Interviewer: The target is a helix-turn-helix DNA binding domain protein: MKVTVTAEWQEFHRNDVHGHRVEVAGYTAVVEQVSKADWKNGDYSPVWQLTVLQDHLRIVEVGQRDTLQDAKSAAETVIQADIQRNYNGAV

The starting binder is an antibody Fv: VH: QVQLVQSGAEVKKPGASVKVSCKAFGYTFTDYLIHWVRQAPGQGLEWVGWIYSKNGITRYAQKFQGRVTMTRDTSISTAYMELSRLRSDDTAVYYCARSSSATRGFVPGYWGQGTMVTVSS VL: DIQMTQSPSSVSASVGDRVTIACQASQSISDALNWYQQRPGKAPQLLIYKASSLQSGVPSRFSGSGSGTDFTLTINSLQPEDFATYYCQQYYDYPWTFGGGTKLEIK

Here is the predicted structure of the unmutated complex.
């Protein structure tokens, strides 16, 4: 059976951090714009850090993408894949 | 049994750099965050940052950005923290800590023995 | 930064006593709070996570409560090995921050 995830992302601003979050199917995905902070190469350019948790505890994914759209898409893909894997294990 | 073994004590002059290692045993190294926390003599605890062992992505406390680099080598299950442009108020015991479980990734639960870094002129 | 204020800074108590340690956050942190025990010369050890959940292997005499800004750690029957410093720590927002510690001395 195919598992499809539909996500409604909510924008937030907190402590000068611009981000988006979604909770779906027991997962929480947060995408935050951060600095690469690569001082050795002088690279402070912005990047989107994504964090996907199951039940607000288990790390499903920690990643980075150059664009917000890519970060959101990656989070949704990871959630769908994890749901599919857990479903296949149960069946 | 989960165990984190850190490198030995260091004495440094102001302006130098230090790199502390943290070798992991007894678990799948790539499944967890490694947190770094420091404690100045007679003082409380201060979070420095974390690294995700799987892919090397980091988060640093803002006060250390521009001076700290966290890395890991998955082939030897070892995390590293490098702090540069040292000053006397960087004198502290530096701890690495693994997440308390796979389901509590942001909660430091298993700690190394600590590495004393002394910065003196 | 979210400031974590612990009180008291130190306490003396006898074996068998009930001890309560308070931790206050400068803003709401929901239940994203840990408690640690640090014995002299040793690394911290996790006691409580998520305000009230007991870490595996921690004796049941330890308990945590609270949410929002006000949290407590309670030791219901103090034992000699509980001589240590106790820290609260929030993981709600970066940077994660610790309280200043409470030193527990056993008479």
């Amino acid at each position: 059976m195919k598992v499809t995830v539909t996500a409604e992302w909510q924008e937030f601003h907190r402590n000068d951090v611009h981000g988006h979050r979604v909770e779906v199917a027991g997962y929480t995905a947060v995408v935050e714009q951060v600095s690469k902070a690569d001082w050795k190469n002088g690279d402070y350019s912005p990047v989107w850090q994504l964090t996907v948790l199951q039940d607000h505890l288990r790390i499903v994914e920690v990643g980075q993408r150059d664009t917000l759209q890519d970060a959101k898409s990656a989070a949704e893909t990871v959630i769908q894949a994890d749901i599919q894997r857990n479903y296949n294990g149960a069946v | 049994q989960v165990q984190l073994v850190q490198s030995g004590a260091e004495v440094k002059k102001p302006g130098a750099s230090v790199k502390v290692s943290c070798k992991a045993f007894g678990y799948t190294f790539t499944d967890y965050l490694i947190h770094w926390v420091r404690q100045a003599p007679g003082q409380g605890l201060e979070w420095v940052g974390w690294i995700y062992s799987k892919n090397g992505i980091t988060r640093y406390a803002q006060k250390f950005q521009g001076r700290v680099t966290m890395t890991r080598d998955t082939s030897i299950s070892t995390a590293y923290m490098e702090l540069s442009r040292l000053r006397s108020d960087d004198t502290a015991v530096y701890y690495c800590a693994r997440s308390s479980s796979a389901t509590r990734g942001f909660v430091p639960g298993y700690w190394g023995q600590g590495t004393m870094v002394t910065v003196s002129s | 930064d979210i400031q974590m204020t612990q009180s008291p800074s130190s306490v003396s108590a006898s074996v068998g006593d009930r001890v309560t340690i308070a931790c206050q956050a400068s803003q709401s942190i929901s239940d994203a709070l840990n408690w640690y025990q640090q014995r002299p010369g040793k690394a911290p050890q996790l006691l409580i996570y998520k305000a009230s959940s007991l870490q595996s292997g921690v004796p049941s005499r330890f308990s945590g409560s609270g949410s929002g800004t006000d949290f407590t750690l309670t030791i219901n029957s103090l034992q000699p090995e509980d001589f240590a410093t106790y820290y609260c720590q929030q993981y709600y927002d970066y940077p994660w921050t610790f309280g200043g510690g409470t030193k527990l001395e056993i008479k």

Where do they meet?

Designer: Mostly on the target's strands, where L53, L57, I59 and V62 offer hydrophobic surface, with charged R14, E32 and K40 also in the site. Numbering runs sequentially along each chain, and I label binder residues heavy or light. Every structure and binding outcome here comes from computation, not experiment.

Interviewer: Each round is compared with the incumbent, the best design so far. Is heavy W50F with heavy N55L a stronger binder, weaker, or unchanged?

Designer: Much weaker, by prediction. Heavy W50 rests against target V62, and heavy N55 hydrogen-bonds to that residue's backbone. The variant has no reliable pose, but a smaller ring and a lost amide could loosen both holds on V62.

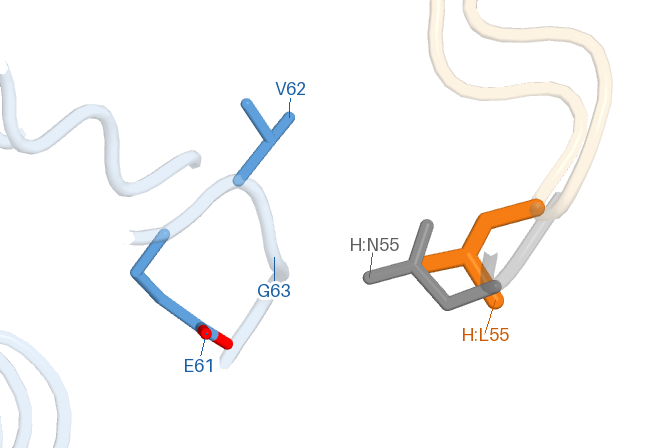
Heavy N55L is shown near target E61, V62 and G63, with the old side chain gray, the new one orange and target residues blue. The close-ups each come from a single predicted structure, whose polar contacts are dashed; a bond that most other predictions lack is treated as absent in the text.

Interviewer: What do heavy I57V and G105R do to target engagement?

Designer: Predicted engagement falls sharply. Heavy I57 lies across target V62, G63 and Q64, while heavy G105 pairs backbone to backbone with target L57. No dependable pose emerges. Valine offers less surface, and arginine may crowd the close approach that glycine permits.

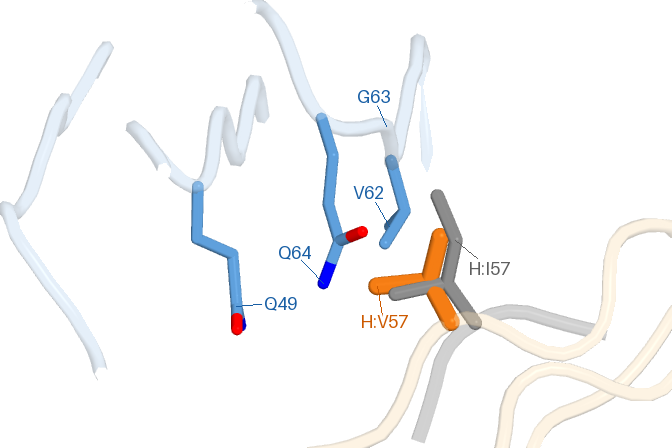
Heavy I57V is shown with target Q49, V62, G63 and Q64.

Interviewer: How does heavy R59D with light D93S stack up against the incumbent?

Designer: Far behind in predicted binding. Heavy R59 forms a salt bridge with target E32 and a hydrogen bond with Q49; light D93 does likewise with target R14 and N15. The new arrangement is uncertain, but both complementary charges are gone, and heavy D59 might repel E32.

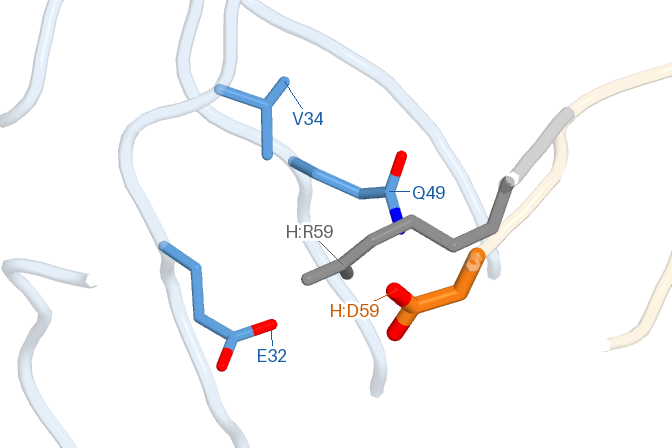
Heavy R59D is shown with target E32, V34 and Q49.

Interviewer: Sort heavy L33Y with light Y94F: stronger, weaker or unchanged?

Designer: Weaker, as modelled. Heavy L33 sits against target I59, whereas light Y94 only grazes target N15. Tyrosine may be too bulky beside I59, though without a trustworthy pose I cannot assign the blame.

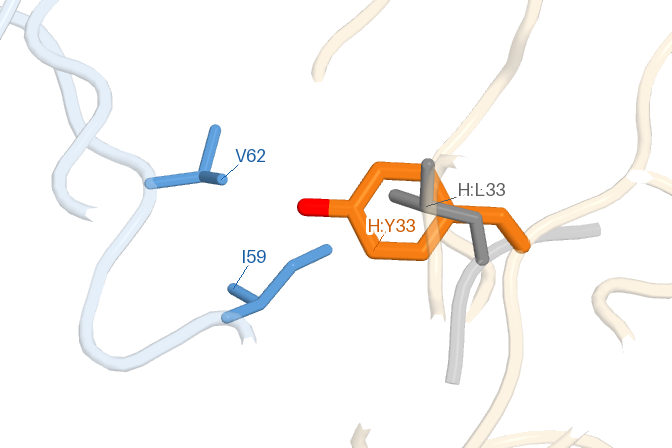
Heavy L33Y is shown with target I59 and V62.

Interviewer: Predict the consequence of heavy Y52W and G105I.

Designer: Much weaker engagement is expected. Heavy Y52 covers target I59 and V62, and heavy G105 makes that backbone bond to target L57. The variant finds no settled placement. Both substitutions add bulk where the fit may already be close.

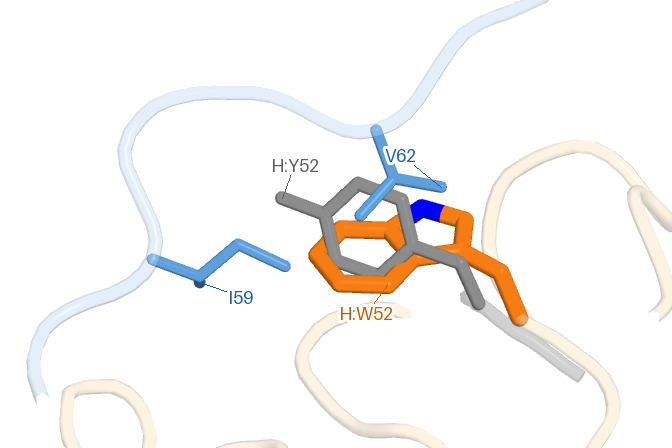
Heavy Y52W is shown with target I59 and V62.

Interviewer: Where do heavy I57M and R59L stand against the incumbent?

Designer: Far behind on computed binding, with no clear pose. Leucine cannot reproduce heavy R59's polar bonds to target E32 and Q49. Methionine also puts a more flexible chain where heavy I57 meets target V62 through Q64, so either could contribute.

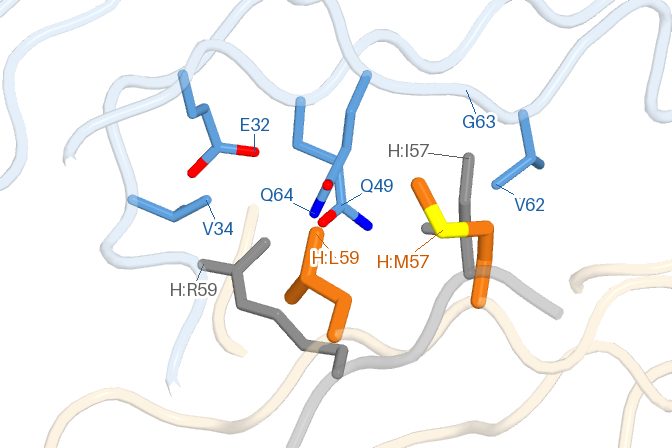
Heavy I57M and R59L are shown with target E32, V34, Q49 and V62 through Q64.

Interviewer: Which bin takes heavy I57M paired with light D93N?

Designer: Predicted weaker binder. Asparagine keeps roughly aspartate's shape but lacks the charge for a salt bridge with target R14. That is a plausible cost, although the pose is unresolved and methionine may also disturb packing around target V62.

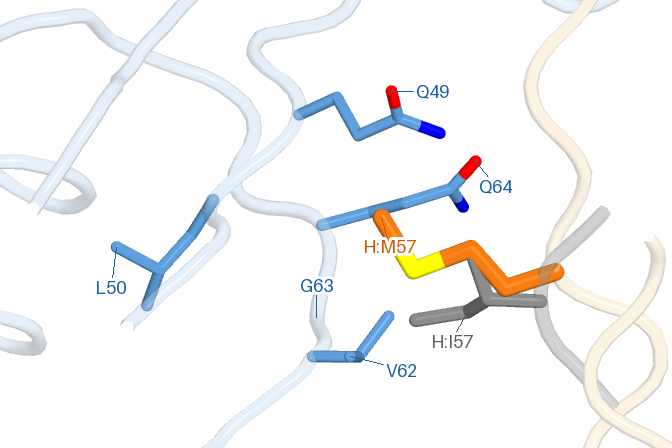
Heavy I57M is shown with target Q49, L50 and V62 through Q64.

Interviewer: What happens to engagement with heavy T28I and V107I?

Designer: It is predicted to strengthen, and this becomes the incumbent. Heavy position 28 has no lasting target contact before or after. Heavy V107 has none either, but I107 brushes target L57, and neighbouring heavy F106 gains packing against target I59. The extra carbon may help seat the loop, though this round does not isolate it.

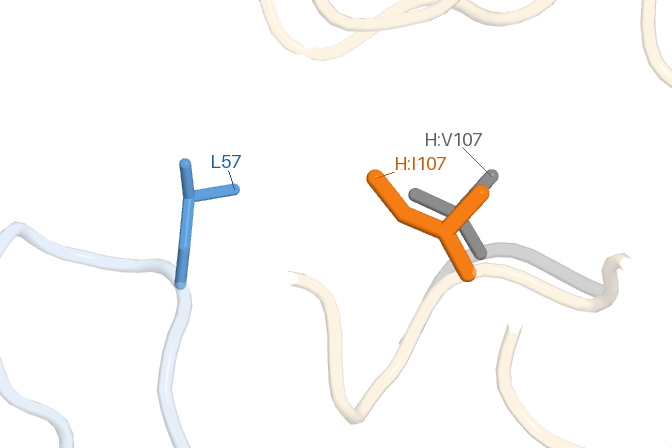
Heavy V107I is shown with target L57.

Interviewer: How do heavy K54T and N55L compare with that incumbent?

Designer: Far behind, the prediction says, and without a reliable pose. Heavy K54 only skims target E61, whereas heavy N55 bonds to the target V62 backbone. Leucine's side chain cannot hydrogen-bond, which makes it the likelier cause.

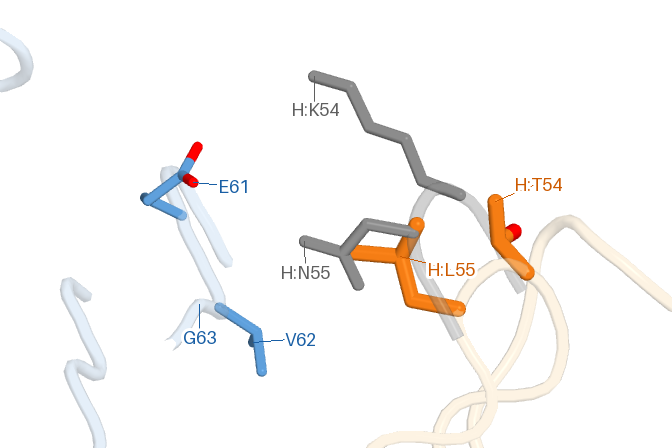
Heavy N55L and K54T are shown with target E61, V62 and G63.

Interviewer: Heavy S53L with light Y91F: stronger, weaker or no change?

Designer: Stronger by prediction, so both carry forward. Heavy position 53 makes no consistent contact either way. Light position 91, also out of steady contact as tyrosine, just reaches target H56 as phenylalanine. Heavy I107 and light K50 now press against target L57, so removing the hydroxyl perhaps lets the loops close around that leucine.

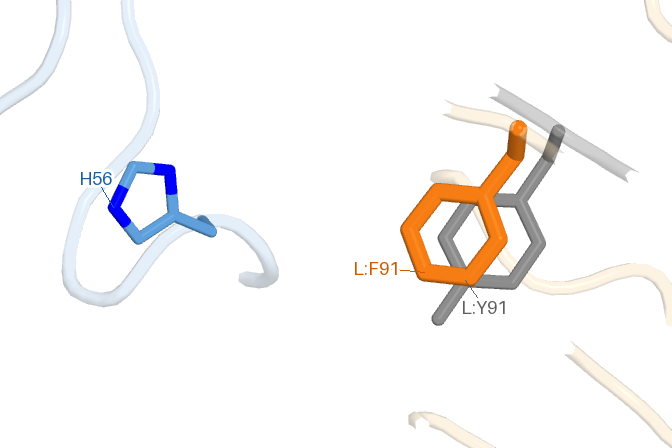
Light Y91F is shown with target H56.

Interviewer: What do you expect from heavy N55L with heavy I107V?

Designer: Much weaker predicted engagement. Heavy L55 loses the backbone bond and merely grazes target V62, while heavy V107 hardly reaches target L57. Heavy Y52 leaves target I59, and heavy framework bonds to target W39 and K40 disappear. Heavy T103 gains packing on target R58 and light K50 a salt bridge with target D55, apparently too little to compensate.

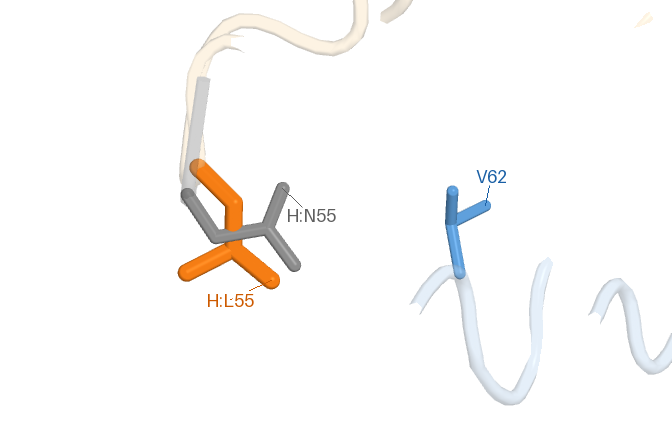
Heavy N55L is shown with target V62.

Interviewer: How does heavy S101D with light Y92A measure up?

Designer: Ahead on predicted binding, making it the incumbent. Heavy position 101 has no stable target contact in either form, and light A92 gives up the tyrosine's faint touch on target R14. Heavy F106 gains packing against target L57. The benefit may be indirect, since the substituted residues' own contacts do not explain it.

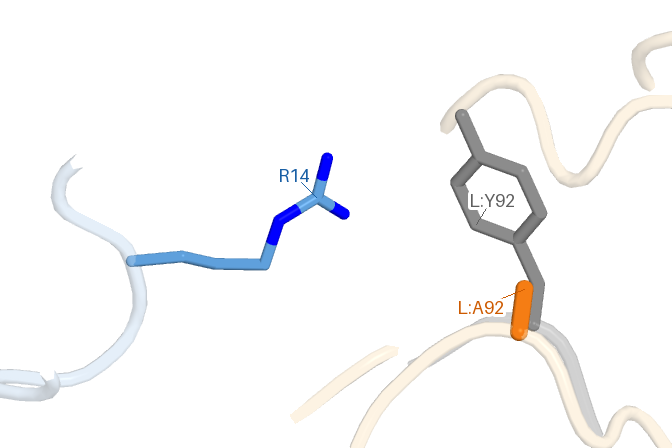
Light Y92A is shown with target R14.

Interviewer: Which bin for heavy W50M with light K50H?

Designer: A much weaker binder, as computed, with no convincing pose. Methionine lacks the broad ring that heavy W50 lays on target V62. Light K50 bonds to the target D55 backbone and lies along L57, and histidine may be too short to do both.

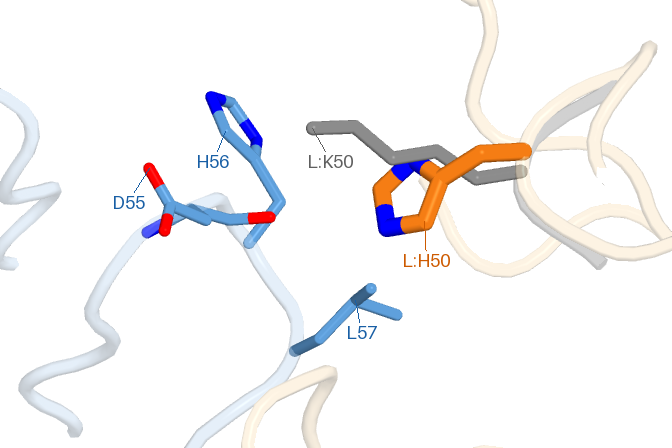
Light K50H is shown with target D55, H56 and L57, with the variant laid onto the earlier design's pose.

Interviewer: Predict engagement after heavy Y32V and I57L.

Designer: Probably no change in the model, so the incumbent stays. Heavy position 32 remains at the fringe of target I59. Heavy L57 covers target V62, G63 and Q64 as isoleucine does, suggesting that a hydrophobic side chain of the same size can serve there.

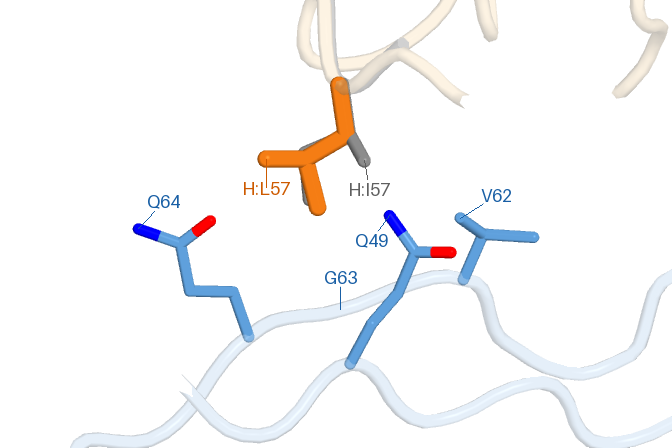
Heavy I57L is shown with target Q49, V62, G63 and Q64.

Interviewer: Are light K50R and D93K ahead, behind or level?

Designer: Behind in predicted binding. Light R50 preserves the bond to the target D55 backbone and the packing on L57. Light K93 still touches target R14, but the salt bridge gives way to two neighbouring positive charges. Repulsion is the likelier explanation.

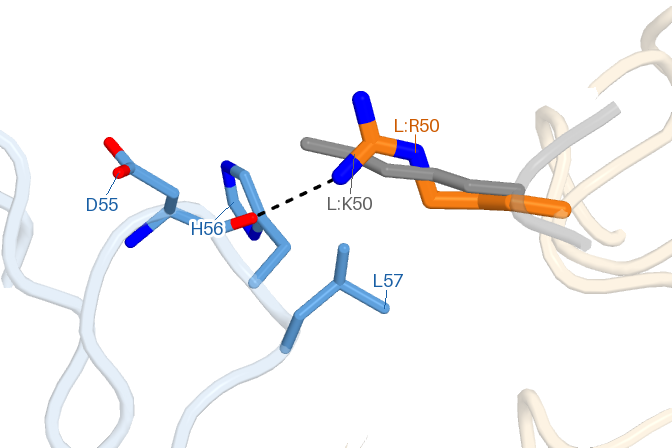
Light K50R is shown with target D55, H56 and L57.

Interviewer: How would you sort heavy T103D with heavy F106I?

Designer: No real change is predicted, and neither is kept. Heavy D103 retains the backbone pairing with target R58. Heavy I106 retains its own with target L57, plus packing on L53, L57 and I59. It loses target T51, and heavy R104 comes off L57. Backbone bonds need no particular side chain, which may explain the tolerance.

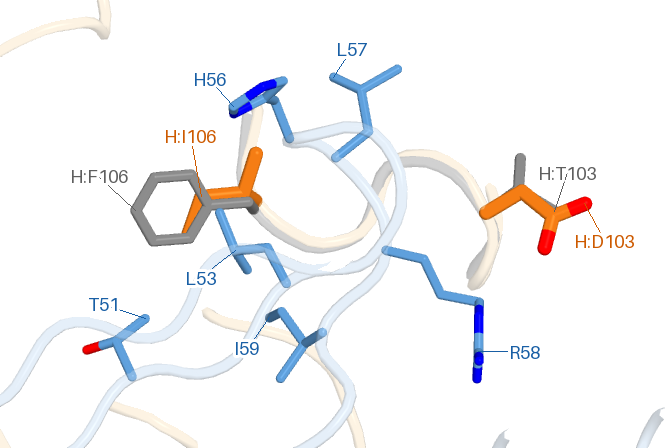
Heavy F106I and T103D are shown with target T51, L53 and H56 through I59.

Interviewer: What follows for engagement from heavy D31M and N55M?

Designer: A large predicted loss. Heavy position 31 goes from grazing target I59 to lying against Q64. Heavy M55 contacts target L53 in place of the V62 backbone bond, and light D93 loses its packing on target R14. Such different partners suggest the binder has shifted, perhaps for want of the asparagine's anchor.

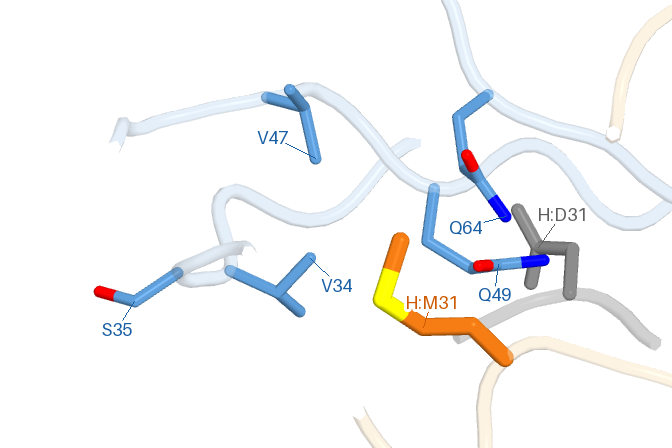
Heavy D31M is shown with target V34, S35, V47, Q49 and Q64, with the old binder laid onto the new pose.

Interviewer: Which design comes out best overall?

Designer: The one carrying heavy T28I, S53L, S101D and V107I with light Y91F and Y92A. Its predicted binding is far better than the start's, and its interface is modelled with confidence: VH: QVQLVQSGAEVKKPGASVKVSCKAFGYIFTDYLIHWVRQAPGQGLEWVGWIYLKNGITRYAQKFQGRVTMTRDTSISTAYMELSRLRSDDTAVYYCARSSDATRGFIPGYWGQGTMVTVSS VL: DIQMTQSPSSVSASVGDRVTIACQASQSISDALNWYQQRPGKAPQLLIYKASSLQSGVPSRFSGSGSGTDFTLTINSLQPEDFATYYCQQFADYPWTFGGGTKLEIK

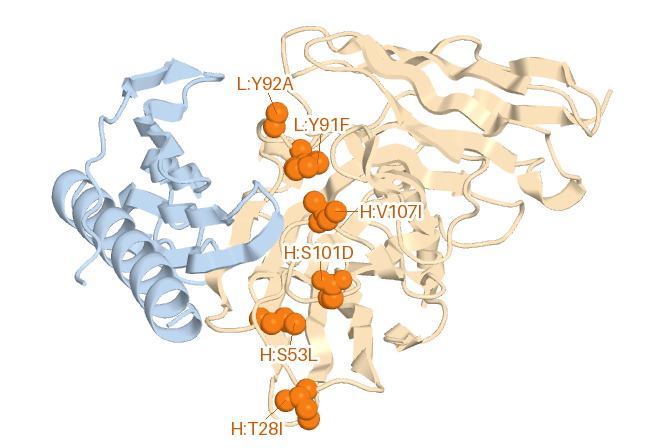
The whole complex is shown with the target pale blue, the binder pale orange and side chains that differ from the start as orange spheres.

Interviewer: So what does this target want from a binder?

Designer: The predictions favor hydrophobic cover on its strands, held by specific polar bonds. Heavy L33, W50 and Y52 cover target I59 and V62, with isoleucine or leucine at heavy 57 alongside. Heavy N55 supplies an amide for the V62 backbone. Heavy R59, heavy E82 and light D93 complement target E32, K40 and R14, and the heavy framework also holds target W39.

They also favor close packing around target L57. That means glycine at heavy 105 for backbone pairing, phenylalanine or isoleucine at heavy 106, isoleucine at heavy 107, phenylalanine at light 91, and a long hydrogen-bond donor at light 50. The predicted gains come from changing residues with little or no contact while leaving established anchors intact.

They argue against hydrophobic replacements for heavy N55, bulk at heavy G105, shrinking heavy W50, enlarging heavy L33 or Y52, and removing or reversing the charges at heavy R59 and light D93. Because substitutions come in pairs throughout, each single-position preference remains an inference.